A glycine set in a helix is the most distinctive residue of this site on a NUDIX domain-containing protein: with no side chain, it leaves the helix backbone open to a binder, here a nanobody of 113 residues. All structures and binding effects are computed predictions, and none rests on experiment.

Target sequence: MYKNYRKGIFCVVYYRKEFLLLHRKLHWKGWEFPKGGIKRGESKEKAALREVKEETGLDVLKLRKFPVKGRFTYDKRTQASRKARGATYVLFSALVEKNKVRLCRKEHDGFRWCSAEEALGLLTWPNQRHCLEIVAKSLGIRK

Starting nanobody: QVQLVESGGGLVQPGRSLRLSCAASGYLSRNYLVAWYRQAPGKQRELVASILTDGSSFYADSVKGRFTISRDNGKNTVYLQMNSLKPEDTAVYYCNVPALTYWGQGTQVTVSS

A model of the two together, with the target as the first chain:
Amino acid sequence: MYKNYRKGIFCVVYYRKEFLLLHRKLHWKGWEFPKGGIKRGESKEKAALREVKEETGLDVLKLRKFPVKGRFTYDKRTQASRKARGATYVLFSALVEKNKVRLCRKEHDGFRWCSAEEALGLLTWPNQRHCLEIVAKSLGIRK
Amino acid sequence: QVQLVESGGGLVQPGRSLRLSCAASGYLSRNYLVAWYRQAPGKQRELVASILTDGSSFYADSVKGRFTISRDNGKNTVYLQMNSLKPEDTAVYYCNVPALTYWGQGTQVTVSS
């Protein structure tokens, strides 16, 4: 039984009033925004930039850190694979240009540019819906 | 391959109800998120409601408390029950499986006195 949590980031990627969602196929199926672990010796900011580039191929024009932290528990398969109970996260937003998305096909098989309300209706996990709300409110898109 | 057919639209008076159906050909199971969208003349298509693989649902603020999305896996059909209809609900309604990017032709709902 694992009790440790991996350190990670969530990154809400956007262009104007649209948010980039990725369709996950690895370990579970559903919609998420970019996320990933922080490597040893890597800052949270560098991890966010790296994860967005790795997962979407997009270059970040503006990165913003939010005073939002949390954690989530992995399913049993993921716990065994990661040797961890779950992950903690710090929330970022990343402004990008709406360029060609290049997915990491190992993890994701699709993507969609969504309005804030559409993103809320598609995101699988409540913590990501909460994070999306925070970013959208900060951008003046939601009340 | 999934093809989606919407039905149940029509002309109704304000305050009445309609039930829309989204019937799928091919494989449409509880493994996919299914969503209802609508598009009014001159407006962008907007999400109305979605039903996730675990059965939980989401509703746009404009329809919360009036609309209910549900799924009947035995009939391979997703429904949108629309109560207390308003003229503002007038639109073409589409069902969609966002993961598969399939769209139906839509069904017209017109709410007017």
């Amino acid at each position: 039984m694992y009790k440790n949590y991996r350190k990670g980031i969530f990154c809400v990627v956007y262009y104007r009033k649209e948010f980039l969602l990725l369709h996950r196929k690895l370990h579970w199926k559903g919609w998420e925004f970019p996320k990933g672990g922080i490597k040893r010796g890597e800052s949270k900011e560098k991890a966010a930039l790296r994860e967005v580039k790795e997962e979407t191929g997009l270059d970040v024009l503006k990165l913003r850190k939010f005073p939002v932290k949390g954690r989530f528990t992995y399913d049993k398969r993921t716990q065994a694979s990661r040797k961890a109970r779950g992950a903690t996260y710090v929330l970022f937003s990343a402004l990008v240009e709406k360029n060609k998305v290049r997915l990491c096909r190992k993890e994701h098989d699709g993507f969609r540019w969504c309005s804030a309300e559409e993103a809320l209706g598609l995101l699988t996990w409540p913590n990501q819906r909460h994070c999306l709300e925070i970013v959208a409110k900060s951008l003046g898109i939601r009340k | 391959q999934v093809q989606l057919v919407e039905s149940g639209g029509g002309l109704v008076q304000p305050g009445r109800s309609l039930r829309l159906s989204c019937a799928a050909s091919g494989y449409l199971s509880r493994n996919y998120l299914v969503a209802w969208y609508r598009q009014a003349p001159g407006k962008q298509r907007e999400l109305v409601a979605s039903i996730l693989t675990d059965g939980s649902s989401f509703y746009a603020d404009s329809v919360k408390g009036r609309f209910t999305i549900s799924r009947d896996n035995g009939k391979n059909t997703v429904y949108l029950q629309m109560n207390s209809l308003k003229p503002e609900d007038t639109a073409v309604y589409y069902c969609n499986v966002p993961a598969l990017t399939y769209w139906g032709q839509g069904t017209q709902v017109t709410v007017s006195s």

Residues are numbered sequentially along each chain, not by an antibody scheme. The glycine is the target's Gly121. Initially, the binder's Ser50 hydrogen-bonds to its backbone, while Leu47 and Phe58 pack against it. The binder's Tyr37 and Asp61 engage target Glu118 and Glu117, and CDR3 reaches target His23 and Trp31. Each step modifies the template, the best design so far.

Leu33→Ile/Ala99→Leu is predicted to bind far worse. In the template, CDR1 residue Leu33 rests on target Leu122 and CDR3 residue Ala99 on target His23, but the variant cannot be placed reliably. Either branching near the backbone at 33 or extra bulk at 99 could be responsible.

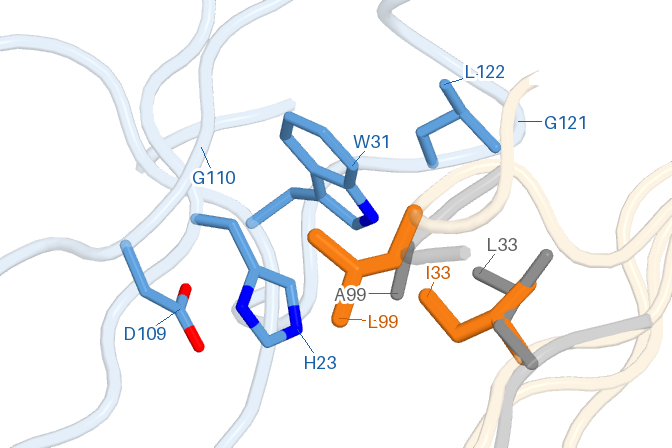
Leu33→Ile/Ala99→Leu near target His23, Trp31, Gly121 and Leu122, with old side chains gray, new ones orange and target residues blue. Dashes in these pictures mark polar contacts in a single prediction; the text counts only contacts that most of the models share.

Ser50→Trp, in CDR2, ranks far lower. The serine's hydrogen bond to the backbone of target Gly121 gives way to a model with no dependable binding geometry. An indole probably cannot fit where a small hydroxyl approaches the helix so closely.

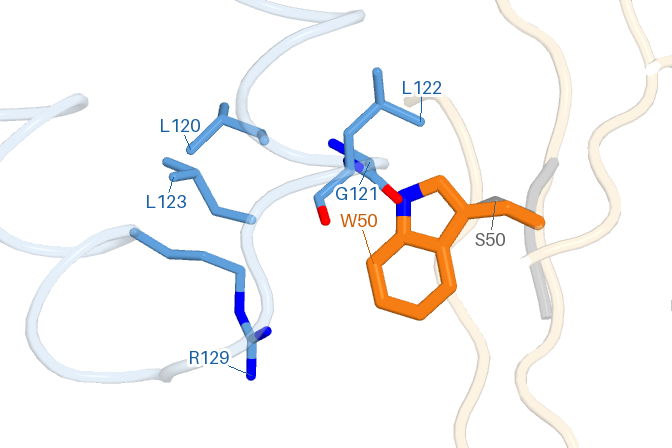
Ser50→Trp laid onto the template's pose, beside target Leu120, Gly121 and Leu122.

For Ser50→Asn/Pro98→Ala, the predicted effect is strongly negative. The substitutions alter both the Gly121 hydrogen-bond partner and the CDR3 proline that packs on target Trp31 and Leu122. The resulting complex is too uncertain to interpret, and the two effects cannot be separated.

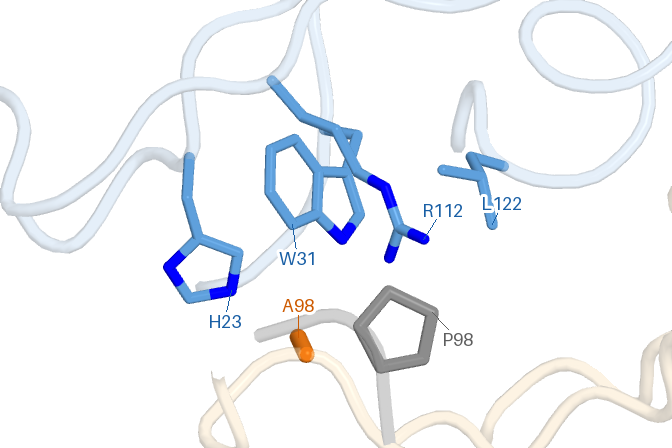
Pro98→Ala laid onto the template's pose, with target Trp31 and Leu122.

Phe58→Leu/Pro98→Trp is predicted to be severely damaging. Phe58 of CDR2 covers target Glu117, Leu120 and Gly121, and leucine offers a smaller, less flat surface, while tryptophan may crowd the proline's place beside Trp31. No trustworthy pose emerges to show which matters more.

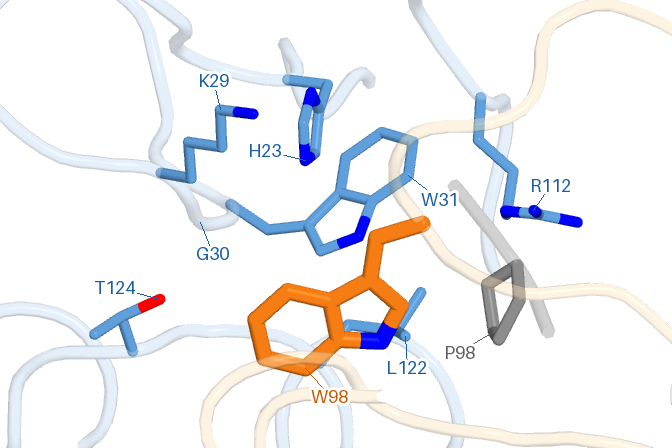
Pro98→Trp near target His23, Trp31 and Leu122.

Leu52→Tyr, in CDR2, is predicted to be tolerated, ranking about level with the template. The leucine lies against target Thr124, whereas tyrosine packs on Arg129 and hydrogen-bonds to the backbone of Leu120. The binder's Pro98 and Ala99 also trade packing for backbone hydrogen bonds to target Trp31 and His23, respectively. These exchanges bring no net gain, and the starting design remains the template.

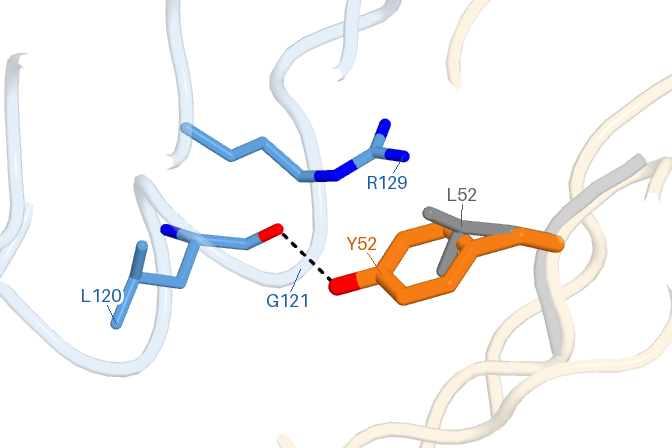
Leu52→Tyr with target Leu120, Gly121 and Arg129, the old binder laid onto the new pose.

Pro98→Leu ranks lower. Position 98 gains a backbone hydrogen bond to target Trp31 but no longer packs on Trp31 or Leu122. New contacts elsewhere, including a salt bridge from binder Asp54 to target Arg129, do not compensate. Proline may serve both as a compact packing surface and as a restraint on the loop.

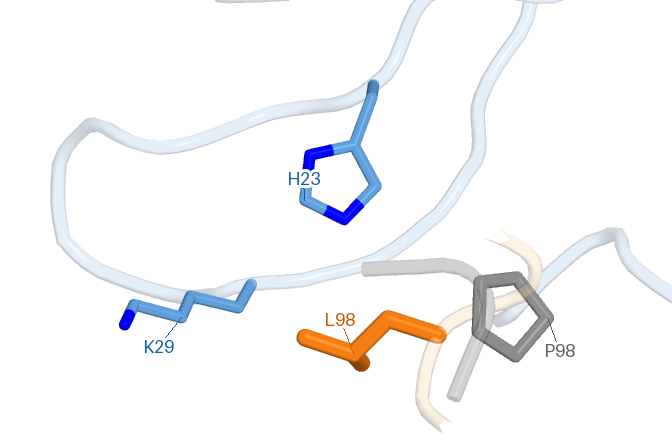
Pro98→Leu with target His23 and Lys29, the old binder laid onto the new pose.

With Leu33→Trp/Asn96→His, the nanobody is predicted to bind much worse. Leu33 contacts target Leu122 in the template, and Asn96 of CDR3 only grazes target Arg112. Both side chains grow, so crowding is plausible, but the variant has no well-defined placement in which to check this.

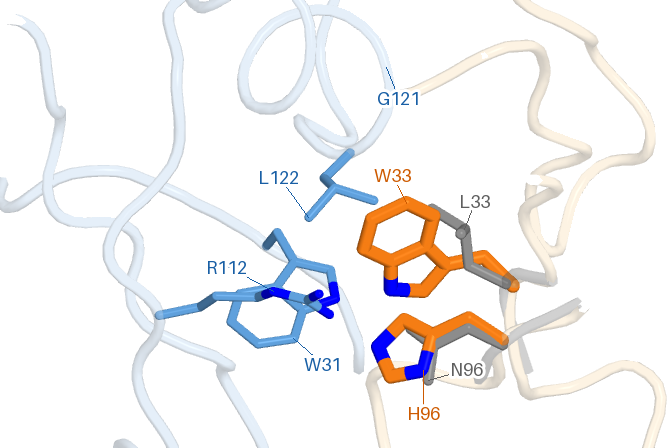
Leu33→Trp/Asn96→His laid onto the template's pose, among target Trp31, Arg112, Gly121 and Leu122.

Leu52→Phe is predicted to be advantageous and becomes the template. The ring leaves the leucine's contact with target Thr124 to pack on Gly121 and Arg129, and binder Ser50 adds packing on Gly121. A flat aromatic face suits both an exposed glycine and the long arginine side chain. The CDR3 backbone hydrogen bonds seen with tyrosine recur, so the closer cover of Gly121 is the likelier source of the gain.

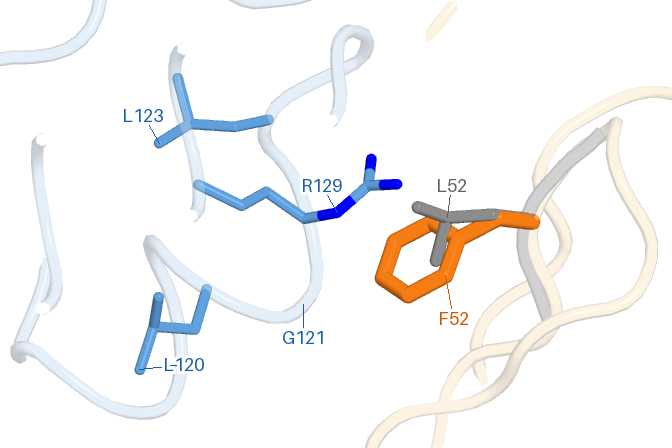
Leu52→Phe with target Leu120, Gly121 and Arg129, the old binder laid onto the new pose.

The predicted effect of Ser50→Ile is sharply negative. Serine both hydrogen-bonds to and packs against target Gly121, and without it no credible complex is obtained. Isoleucine is larger and has no hydroxyl, so it probably fails on both fit and polarity.

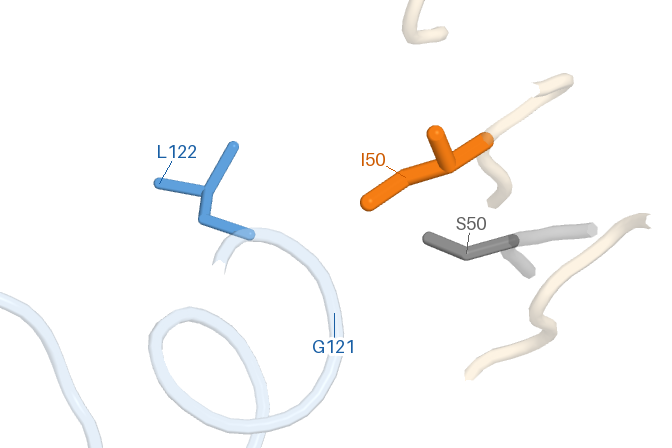
Ser50→Ile beside target Gly121 and Leu122.

Thr101→Ser, in CDR3, is predicted to bind worse. Threonine only brushes target His23, and serine keeps no consistent contact with the target. So marginal a contact hardly explains the result, although the missing methyl group might also affect the loop's shape.

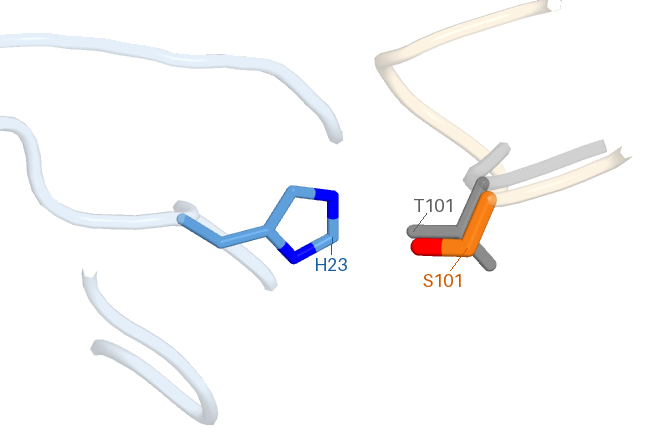
Thr101→Ser beside target His23.

Phe52→Leu/Ser56→Tyr ranks far below the template. It removes the ring from target Gly121 and Arg129 and enlarges a CDR2 serine at the fringe of Arg129, leaving the binder's position unresolved. The starting design has a defined pose with Leu52, which implicates Tyr56, perhaps through crowding.

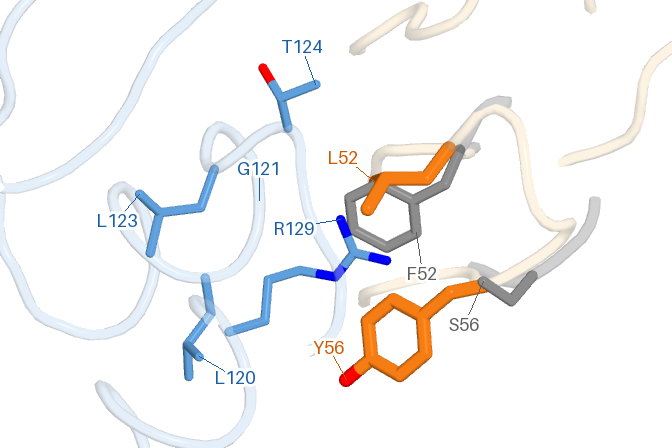
Phe52→Leu/Ser56→Tyr laid onto the template's pose, near target Gly121, Thr124 and Arg129.

Leu33→His/Thr101→His is predicted to bind far better and is carried forward as the template. His33 exchanges the leucine's packing on target Leu122 for a hydrogen bond to the backbone of Gly121. His101 packs on target His23 and Trp31, where threonine scarcely reached His23, and binder Leu100 now meets target Lys29. Imidazole can act as a polar partner at one position and a flat packing surface at the other, but this step alone cannot apportion the gain.

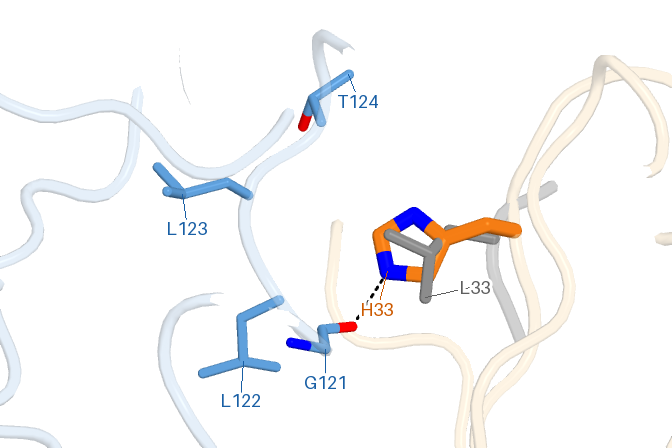
Leu33→His with target Gly121, Leu122, Leu123 and Thr124.

Phe52→Tyr ranks lower. Tyrosine keeps the packing on target Arg129 and again hydrogen-bonds to the Leu120 backbone, but both it and binder Phe58 lose contact with Gly121. Satisfying the hydroxyl may draw the ring away from the glycine, which would also explain why tyrosine earlier only matched leucine.

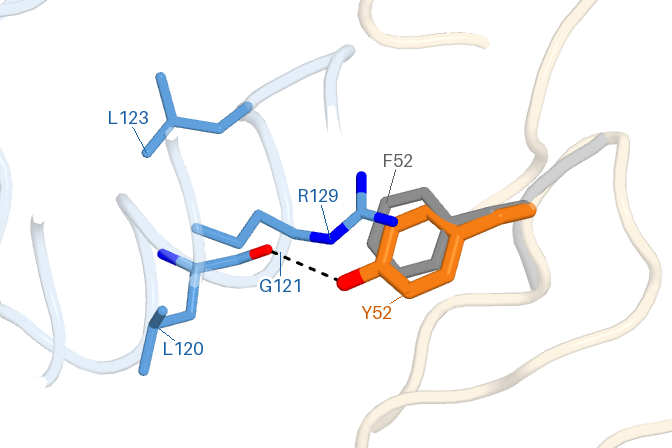
Phe52→Tyr with target Leu120, Gly121 and Arg129.

Ser50→Gln is predicted to be highly damaging. The serine's close polar contact with target Gly121 is not reproduced in any convincing pose. Glutamine can form hydrogen bonds, so polarity alone seems insufficient, and excess size is the feature shared by every replacement tried here.

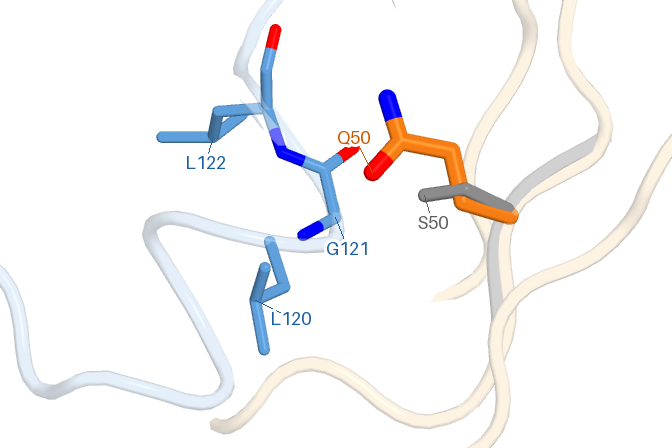
Ser50→Gln laid onto the template's pose, beside target Leu120, Gly121 and Leu122.

For His33→Leu, the predicted effect is large and negative. Leucine returns to target Leu122, the hydrogen bond to Gly121 disappears, and binder Leu100 loses its contact with target Lys29. Because His101 is retained, this reversion isolates His33 as a major contributor, plausibly by anchoring the binder to the helix backbone. The separate value of His101 remains unknown.

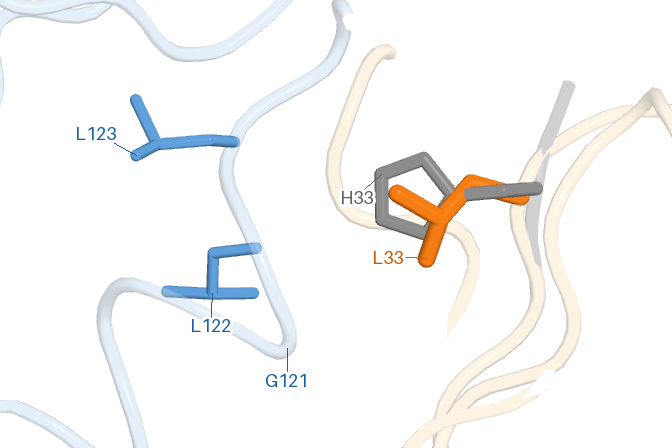
His33→Leu with target Gly121, Leu122 and Leu123.

The best design overall carries Leu33→His/Leu52→Phe/Thr101→His. It ranks far higher than the starting nanobody, and its interface is modelled with confidence.

Final nanobody: QVQLVESGGGLVQPGRSLRLSCAASGYLSRNYHVAWYRQAPGKQRELVASIFTDGSSFYADSVKGRFTISRDNGKNTVYLQMNSLKPEDTAVYYCNVPALHYWGQGTQVTVSS

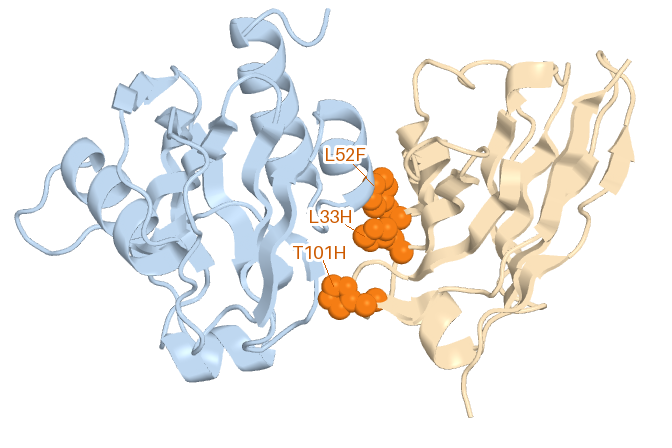
The final complex, with the target pale blue, the binder pale orange and side chains that differ from the start as orange spheres.

The predictions favor a binder that closely surrounds target Gly121. Histidine at binder position 33 and a small serine at 50 supply hydrogen bonds to its backbone, while phenylalanine at 52 covers it and reaches Arg129. Leu47 and Phe58 complete that cover, and Tyr37 and Asp61 engage target Glu118 and Glu117, although none of these is tested alone. In CDR3, the favored arrangement keeps proline at 98 against target Leu122, backbone hydrogen bonds from 98 and 99 to Trp31 and His23, and histidine at 101 against those same two rings. The predictions argue against larger residues at 50, leucine at 33 or 98, a ring hydroxyl at 52, serine at 101 and probably bulk at 56. An added hydrogen bond or salt bridge appears to offer little when it costs close packing on the target's helix.